# Reading a Binder Interface on a LUD Domain-Containing Protein

The surface that the binder covers on its target, a LUD domain-containing protein, is a mixed one. Greasy and aromatic side chains form its middle, while charged residues and exposed backbone lie around them. The binder is a small protein that meets this surface with its first helix and its last strand.

Target sequence: MSKQSILAAVRANKPADRPLPELPTYTPDPENDLAVFTASLGSSKGKVIPASTLDDYLREQFPDAKVIASTVPEVTGNVDLDAIKEPLELALVDVAIIGAQFAVAENGAMWVSERESIIRVLPFITQHLILIVEGDIVPTMHEAYRKIKIDDTGFGVFIAGPSKTADIEQSLVIGAHGPRSLAVVIK

Starting binder sequence: GPEDEVRDEFILILIEVSEYGETIKKFKKAKKKLLKKFKGKDLDLERKGNHVRIKFKGNVVDIFFKLKN

Modelled complex:
Amino acid sequence: MSKQSILAAVRANKPADRPLPELPTYTPDPENDLAVFTASLGSSKGKVIPASTLDDYLREQFPDAKVIASTVPEVTGNVDLDAIKEPLELALVDVAIIGAQFAVAENGAMWVSERESIIRVLPFITQHLILIVEGDIVPTMHEAYRKIKIDDTGFGVFIAGPSKTADIEQSLVIGAHGPRSLAVVIK
Amino acid sequence: GPEDEVRDEFILILIEVSEYGETIKKFKKAKKKLLKKFKGKDLDLERKGNHVRIKFKGNVVDIFFKLKN
């Protein structure tokens, strides 16, 4: 009886490692994610507008806007955000155009940090808000939480319209407690 | 109008939280001040780590801070 036969018998009686089940692999679907985001945003009374129509949208929807705060190169505003000393000075802003780092399809949320807003309360104190989404649309809040990075400025929010199903995940309710309207450009 | 009043109240709450919510000590002081000022007006403020939740008159806002000592 060889040592090799004994060792083989011992190994045969040890429990085998069981492989973990394979998880489903999902292919990114940017066209579907945009459609889901648009629908989610629409249930919150926000809307997606084409980038090419932004200037017409501003002129047609806000013909009486006098104070325009912009943090993006696509729009020239008339507010010097670096000159603002107190947050309540922004109460006069009619329209704010602010970048968002990415969007979330399932609930219509968009991540905005102080890097984009310059002043933390700008997205809330403005009468009308336009967000320019610079990055991806991710499918879920689980993916969104993995993606957020709070920069050296130390503040960020998820901005969305009113939602009855995701109130713990949303940072802004359009209408009663924030801007009167929200439009979104997806770059 | 009544919507404008609620909005103005929310903006004041948000300014206070955004200014003082960065640390637990500052958040506790801001929370005490705001709950006194808005007593009986359906305001609730919670903090878990770097996450502050504002509940005001049926709406929820979630704010994220960089963690500080």

On the binder, I11, L12, L14 and I15 of the helix face the target's P87, L88, V121, F124 and I125. Strand residues F64 and F65 meet the target's W111, Y145, F155 and F158. Polar links frame this core: binder D4 and E22 form salt bridges with target R180 and R120, and the R7 side chain hydrogen-bonds to target backbone.

Structures and outcomes alike are computed: a model's confidence in each predicted interface stands in for binding, and nothing here was measured in a lab. Each variant is compared with the template, the best design so far.

## F10→M + F64→L

What happens when two aromatic side chains, one on the helix and one on the strand, become flexible or branched aliphatic ones? The variant is predicted to be deleterious, so the template stays. Binder M10 still rests against target H177, as F10 did. L64 keeps its backbone pairing with target G156 and its contact with W111 and Y145, but loses F158. A likely reason is that leucine lacks the flat aromatic face that F64 offers this aromatic pocket. The edits came together, so neither can be blamed alone.

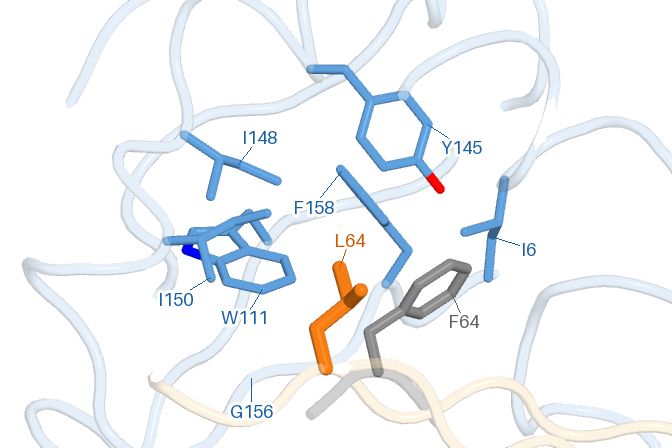
Close-up of F64→L, with the old side chain in gray, the new one in orange and target residues including W111, Y145, G156 and F158 in blue. Here and below, any dashes link polar atoms that lie close in one sampled model; the text goes by what most predictions agree on, which may be fewer bonds.

## V6→F + I11→M

Can the helix carry a bulkier residue at 6 and a more flexible one at 11? This pair is predicted to be damaging, and the template is unchanged. Binder F6 touches target H177, just as V6 does. M11 keeps I125 but gives up F124, and the binder shifts. Elsewhere, R7 loses its hydrogen bond to the F124 backbone and L14 loses V121. The weaker hold around F124 may explain the result, though the two edits are not separated.

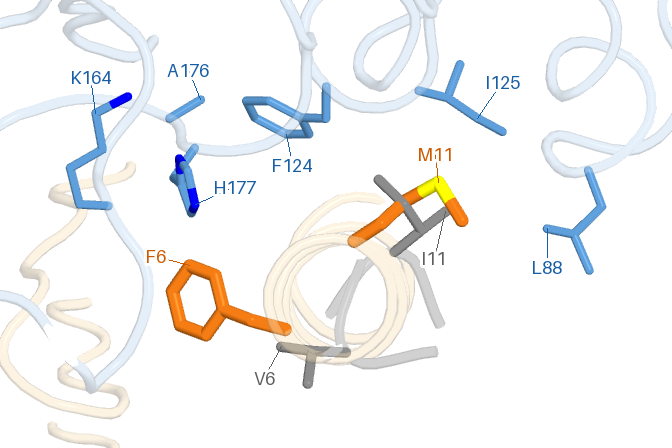
Close-up of V6→F and I11→M, with target residues including F124, I125 and H177.

## I11→T + D62→S

Would smaller, polar side chains serve at helix position 11 and strand position 62? Together they are predicted to be deleterious, and the template holds its place. Binder T11 still meets target I125 but not F124. At 62, the aspartate's backbone hydrogen bond to target S171 disappears, and S62 only brushes V157, L172 and I174. F64 gains I150, while F10 loses H177 and L14 loses V121. Threonine's smaller nonpolar surface is a plausible part of the cause.

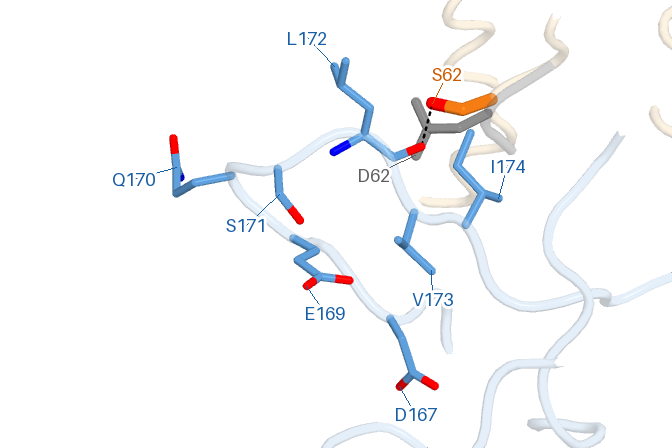
Close-up of D62→S, with target residues including S171, L172 and I174.

## F65→K + K66→E

What if the end of the strand swaps an aromatic for a positive charge, and its neighbor swaps a positive charge for a negative one? The prediction is strongly damaging, and the template remains. In the template, binder F65 lies against target F155, and K66 pairs with the backbone of G154. Neither new residue keeps a steady contact, and the binder settles in a different place altogether. Putting a charge where F65 met an aromatic ring probably hurts, but the share owed to K66→E is unknown.

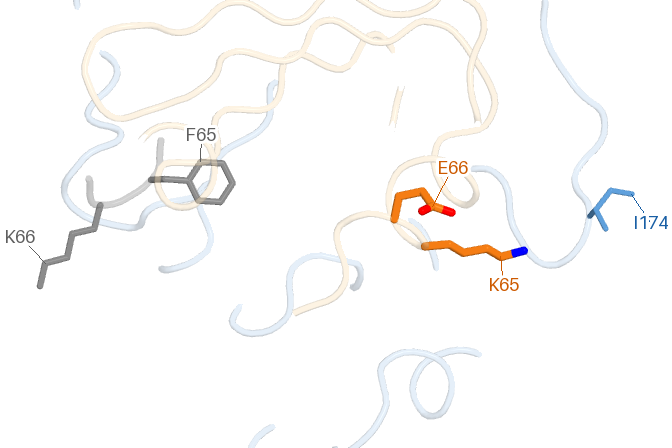
Close-up of F65→K and K66→E, with the old binder laid onto the new position and target residue I174 drawn.

## L14→K + D62→N

Can a lysine replace a buried leucine on the helix while strand residue 62 loses its charge? This variant is predicted to be highly deleterious, so the template carries on. Binder L14 normally sits against target V121 and F124, and the D62 backbone bonds to S171. With both edits, the model no longer places the binder reliably, so new contacts cannot be read. A charged lysine facing V121 and F124 is a reasonable suspect, but D62→N is not cleared.

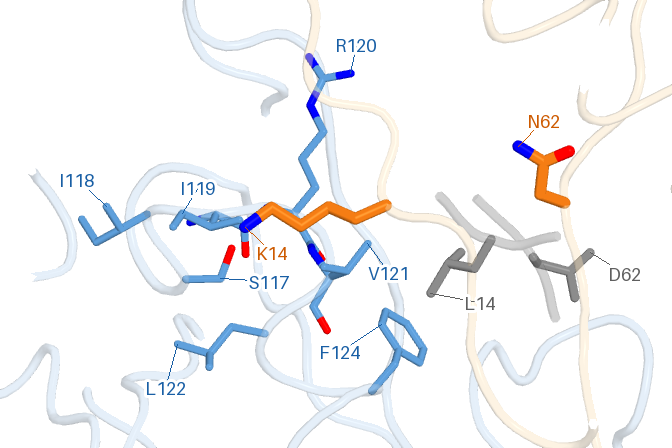
Close-up of L14→K and D62→N, with the variant laid onto the earlier design's position and target residues including R120, V121 and F124.

## I63→M + L67→E

Does the strand gain from a longer, unbranched side chain at 63 and an acid at 67? The pair is predicted to be beneficial, and this variant becomes the template. Binder M63 touches the same target residues as I63 did, F155 and V157, while position 67 has no steady contact before or after. The binder shifts slightly in character: F64 now also rests against G156, and L14 loses V121. These contacts do not clearly explain the gain, and the edits share the credit.

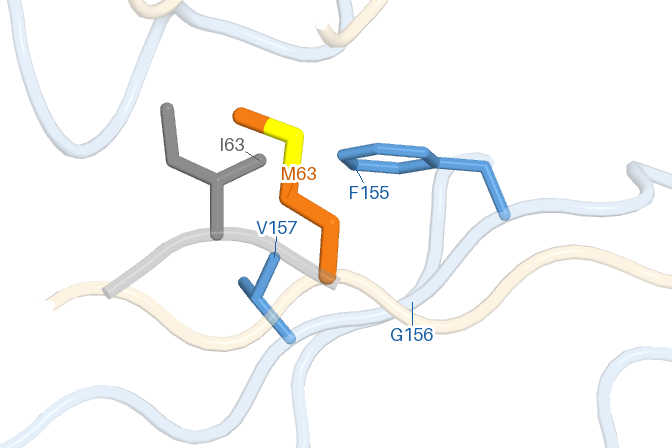
Close-up of I63→M, with target residues F155, G156 and V157.

## E3→L + R53→H

Is there anything to win near the start of the helix, or at a strand residue facing away from the target? The variant is predicted to be neutral, and the template is kept. Binder E3 only grazes target H177, whereas L3 reaches the nonpolar I174. Position 53 has no steady contact with either residue. One small contact at the rim replaces another, which fits the lack of change.

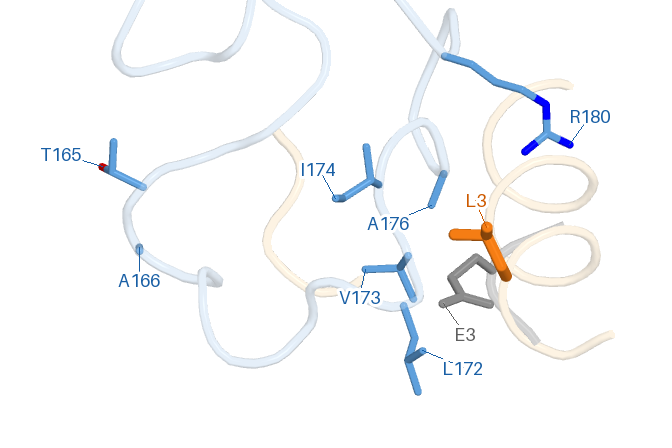
Close-up of E3→L, with target residues including I174, A176 and R180.

## R7→Y + R53→Q

Can a tyrosine do the work of the helix's arginine, with glutamine placed at 53? It is predicted to be damaging, and the template stays put. The binder's R7 side chain hydrogen-bonds to the backbone of target F124, I125, T126 and G178. Y7 keeps only the bond to I125, though it still lies against H177 and G178. The salt bridge between binder D4 and target R180 also goes. Tyrosine has fewer hydrogen-bonding groups than arginine, which likely contributes; residue 53 makes no steady contact.

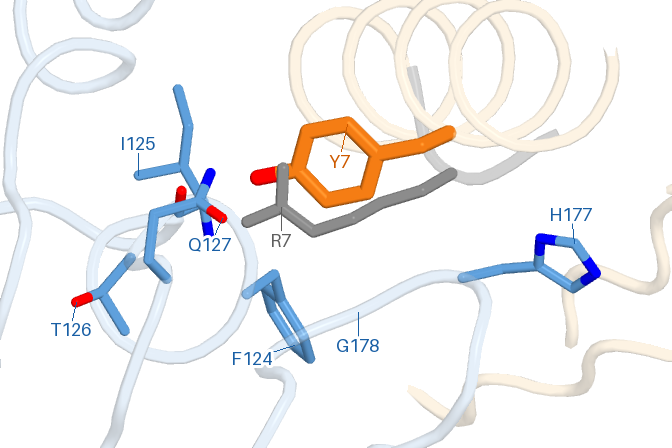
Close-up of R7→Y, with target residues including F124, I125, T126 and G178.

## V60→T + K66→R

What if position 66 keeps its positive charge in a larger form, while strand residue 60 turns polar? This change is predicted to be tolerated, without improving on the template, which remains. Binder V60 merely brushed target I174, G175 and A176, and T60 has no steady contact. R66 keeps the backbone pairing with G154 and adds a side-chain hydrogen bond to the D151 backbone, but loses I150. F64 picks up I148. Keeping the positive charge may be why position 66 accepts the edit.

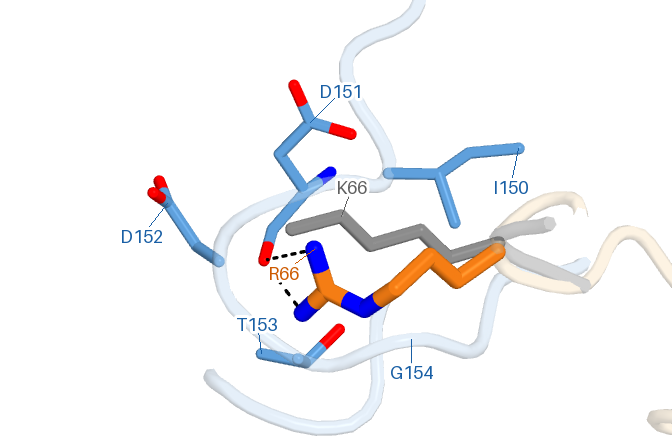
Close-up of K66→R, with target residues I150, D151, D152, T153 and G154.

## V6→E + M63→I

Does the template still work if 63 returns to isoleucine and helix position 6 takes an acid? The combination is predicted to be deleterious, and the template is retained. Binder I63 holds on to target F155 but loses V157. Position 6 has no steady contact with either residue, and E19 gains P87 as the binder shifts. The result agrees with a preference for methionine at 63, but V6→E could also be responsible.

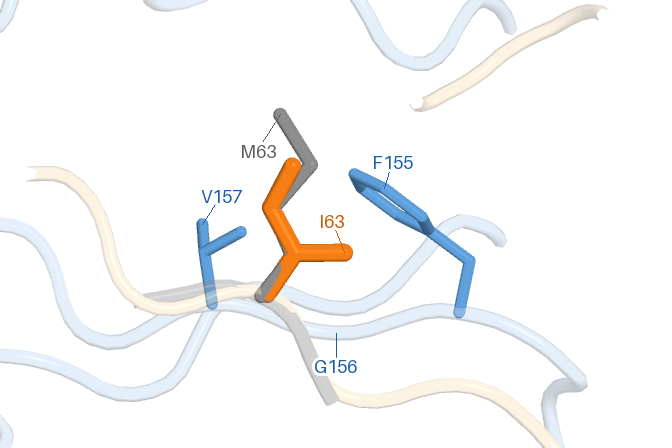
Close-up of M63→I, with target residues F155, G156 and V157.

## I11→L + F65→M

Can two core residues trade shape while staying nonpolar? The prediction is severely damaging, and the template does not change. Binder L11 actually gains target F124 beside I125, and M65 still touches F155. The losses lie elsewhere: L12 leaves L88, S18 no longer rests against R120, and M63 leaves V157, while F64 gains I150. Similar greasiness is evidently not enough here, perhaps because the change in shape disturbs neighboring contacts.

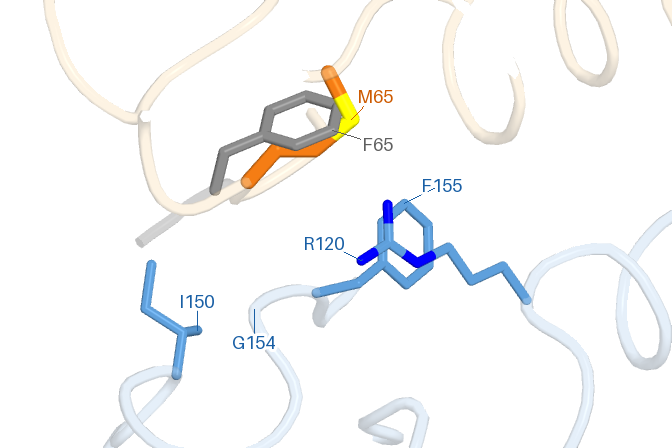
Close-up of F65→M, with target residues R120, I150, G154 and F155.

## R53→L + G58→A

Do edits away from the main contacts matter? This pair is predicted to be highly deleterious, so the template stands. Binder R53 has no steady contact, and G58 only grazes target L172. With both edits, the model cannot settle on a dependable placement. The contacts do not explain so large a loss, nor do they show which edit causes it.

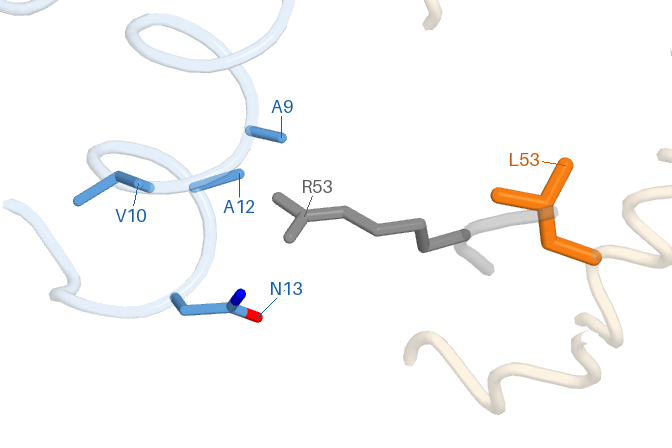
Close-up of R53→L, with the variant laid onto the earlier design's position and target residues A9, V10, A12 and N13.

## I15→Y + K66→H

Is there room for a tyrosine in the helix's greasy face, alongside a histidine at 66? The variant is predicted to be neutral, leaving the template in place. Binder Y15 meets the same target residues as I15: P87, L88 and V121. H66 likewise keeps I150 and G154, including the backbone pairing. Around them, L12 loses L88, M63 trades V157 for F124, and F64 gains I148. Tyrosine's ring can still offer a largely nonpolar face, which fits the tolerance.

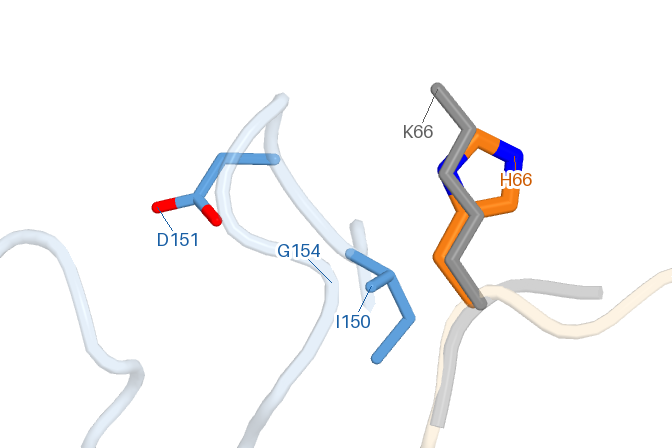
Close-up of K66→H, with target residues I150, D151 and G154.

## K48→H + N59→Y

Could an aromatic residue at strand position 59 make more of the target's histidine, with K48 also becoming histidine? The pair is predicted to be tolerated, with no gain, and the template continues. Binder N59 and Y59 both lie against target H177, and position 48 has no steady contact either way. K66 moves from I150 to D151. The added ring changes no partner at 59, consistent with the flat outcome.

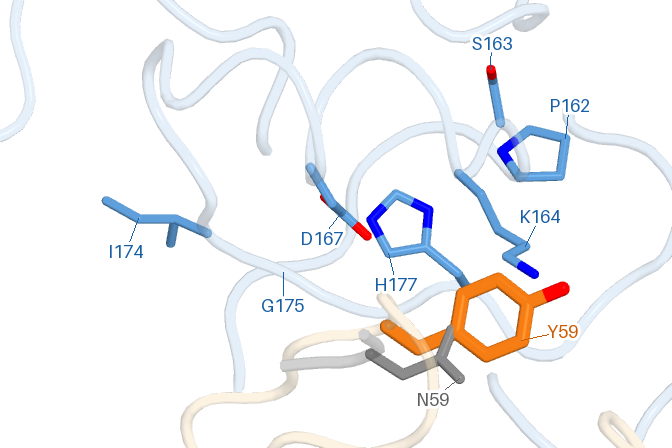
Close-up of N59→Y, with target residues including K164, D167, I174 and H177.

## D8→E + S18→M

What does a long nonpolar side chain do at the end of the helix, paired with an acid-for-acid swap at 8? It is predicted to be advantageous, and the variant becomes the template. Binder M18 keeps its backbone hydrogen bond to target R120 and its contact with R120 and F155, then adds V121 and F124. Position 8 has no steady contact before or after. M63 loses V157 and K66 loses I150, so the gain is not uniform. Methionine's longer nonpolar chain is the likelier source, though no variant isolates it.

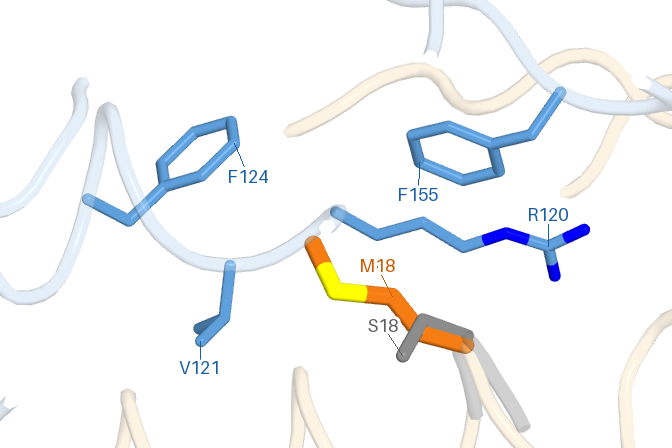
Close-up of S18→M, with target residues R120, V121, F124 and F155.

## M63→I + K66→F

Would an aromatic at 66 help, with isoleucine back at 63? The variant is predicted to be damaging, and the template is kept. Yet binder F66 gains target W111, I148 and I150 and keeps G154, while I63 regains V157. What disappears is the contact between K66 and D151. Losing a positive charge beside that acid may cost more than the new greasy contacts return, but M63→I may contribute too.

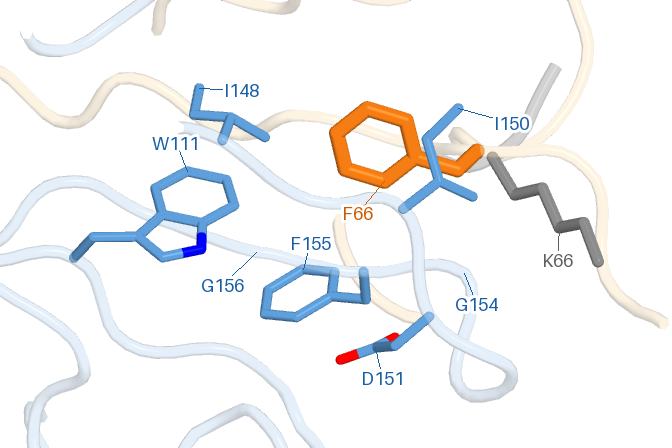
Close-up of K66→F, with target residues including W111, I150, D151 and G154.

## The design that comes out best

The overall best design carries D8→E, S18→M, I63→M and L67→E, and is predicted to be far better than the start.

Final binder sequence: GPEDEVREEFILILIEVMEYGETIKKFKKAKKKLLKKFKGKDLDLERKGNHVRIKFKGNVVDMFFKEKN

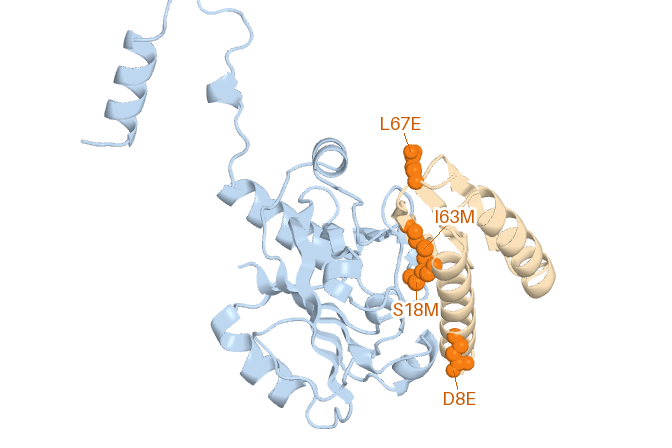
The whole final complex, with the target in pale blue, the binder in pale orange and the side chains that differ from the start as orange spheres.

## What this target wants from a binder

The predictions favor a nonpolar helix face at binder positions 11, 12, 14, 15 and 18, set against the target's P87, L88, V121, F124 and I125. Isoleucine at 11 looks hard to replace: methionine, threonine and leucine all appear in losing pairs. Position 15 is more forgiving and accepts tyrosine. Methionine at 18 is favored, with D8→E sharing the credit.

On the strand, aromatics at 64 and 65 suit the target's W111, Y145, F155 and F158. Methionine at 63 is favored over isoleucine in every comparison, always alongside another edit, and contact with V157 does not track the outcome. At 66, near target D151, lysine, arginine and histidine all serve; phenylalanine and glutamate appear only in losing pairs.

At the rim, the predictions favor keeping arginine at 7 for its bonds to target backbone, and aspartate at 62, where both replacements tried sit in losing pairs. Avoid charges in the greasy core, and don't assume that more contacts mean a better design. Treat residues without contacts carefully too: position 53 accepts histidine in one pair, yet leucine there, combined with G58→A, accompanies a large predicted loss.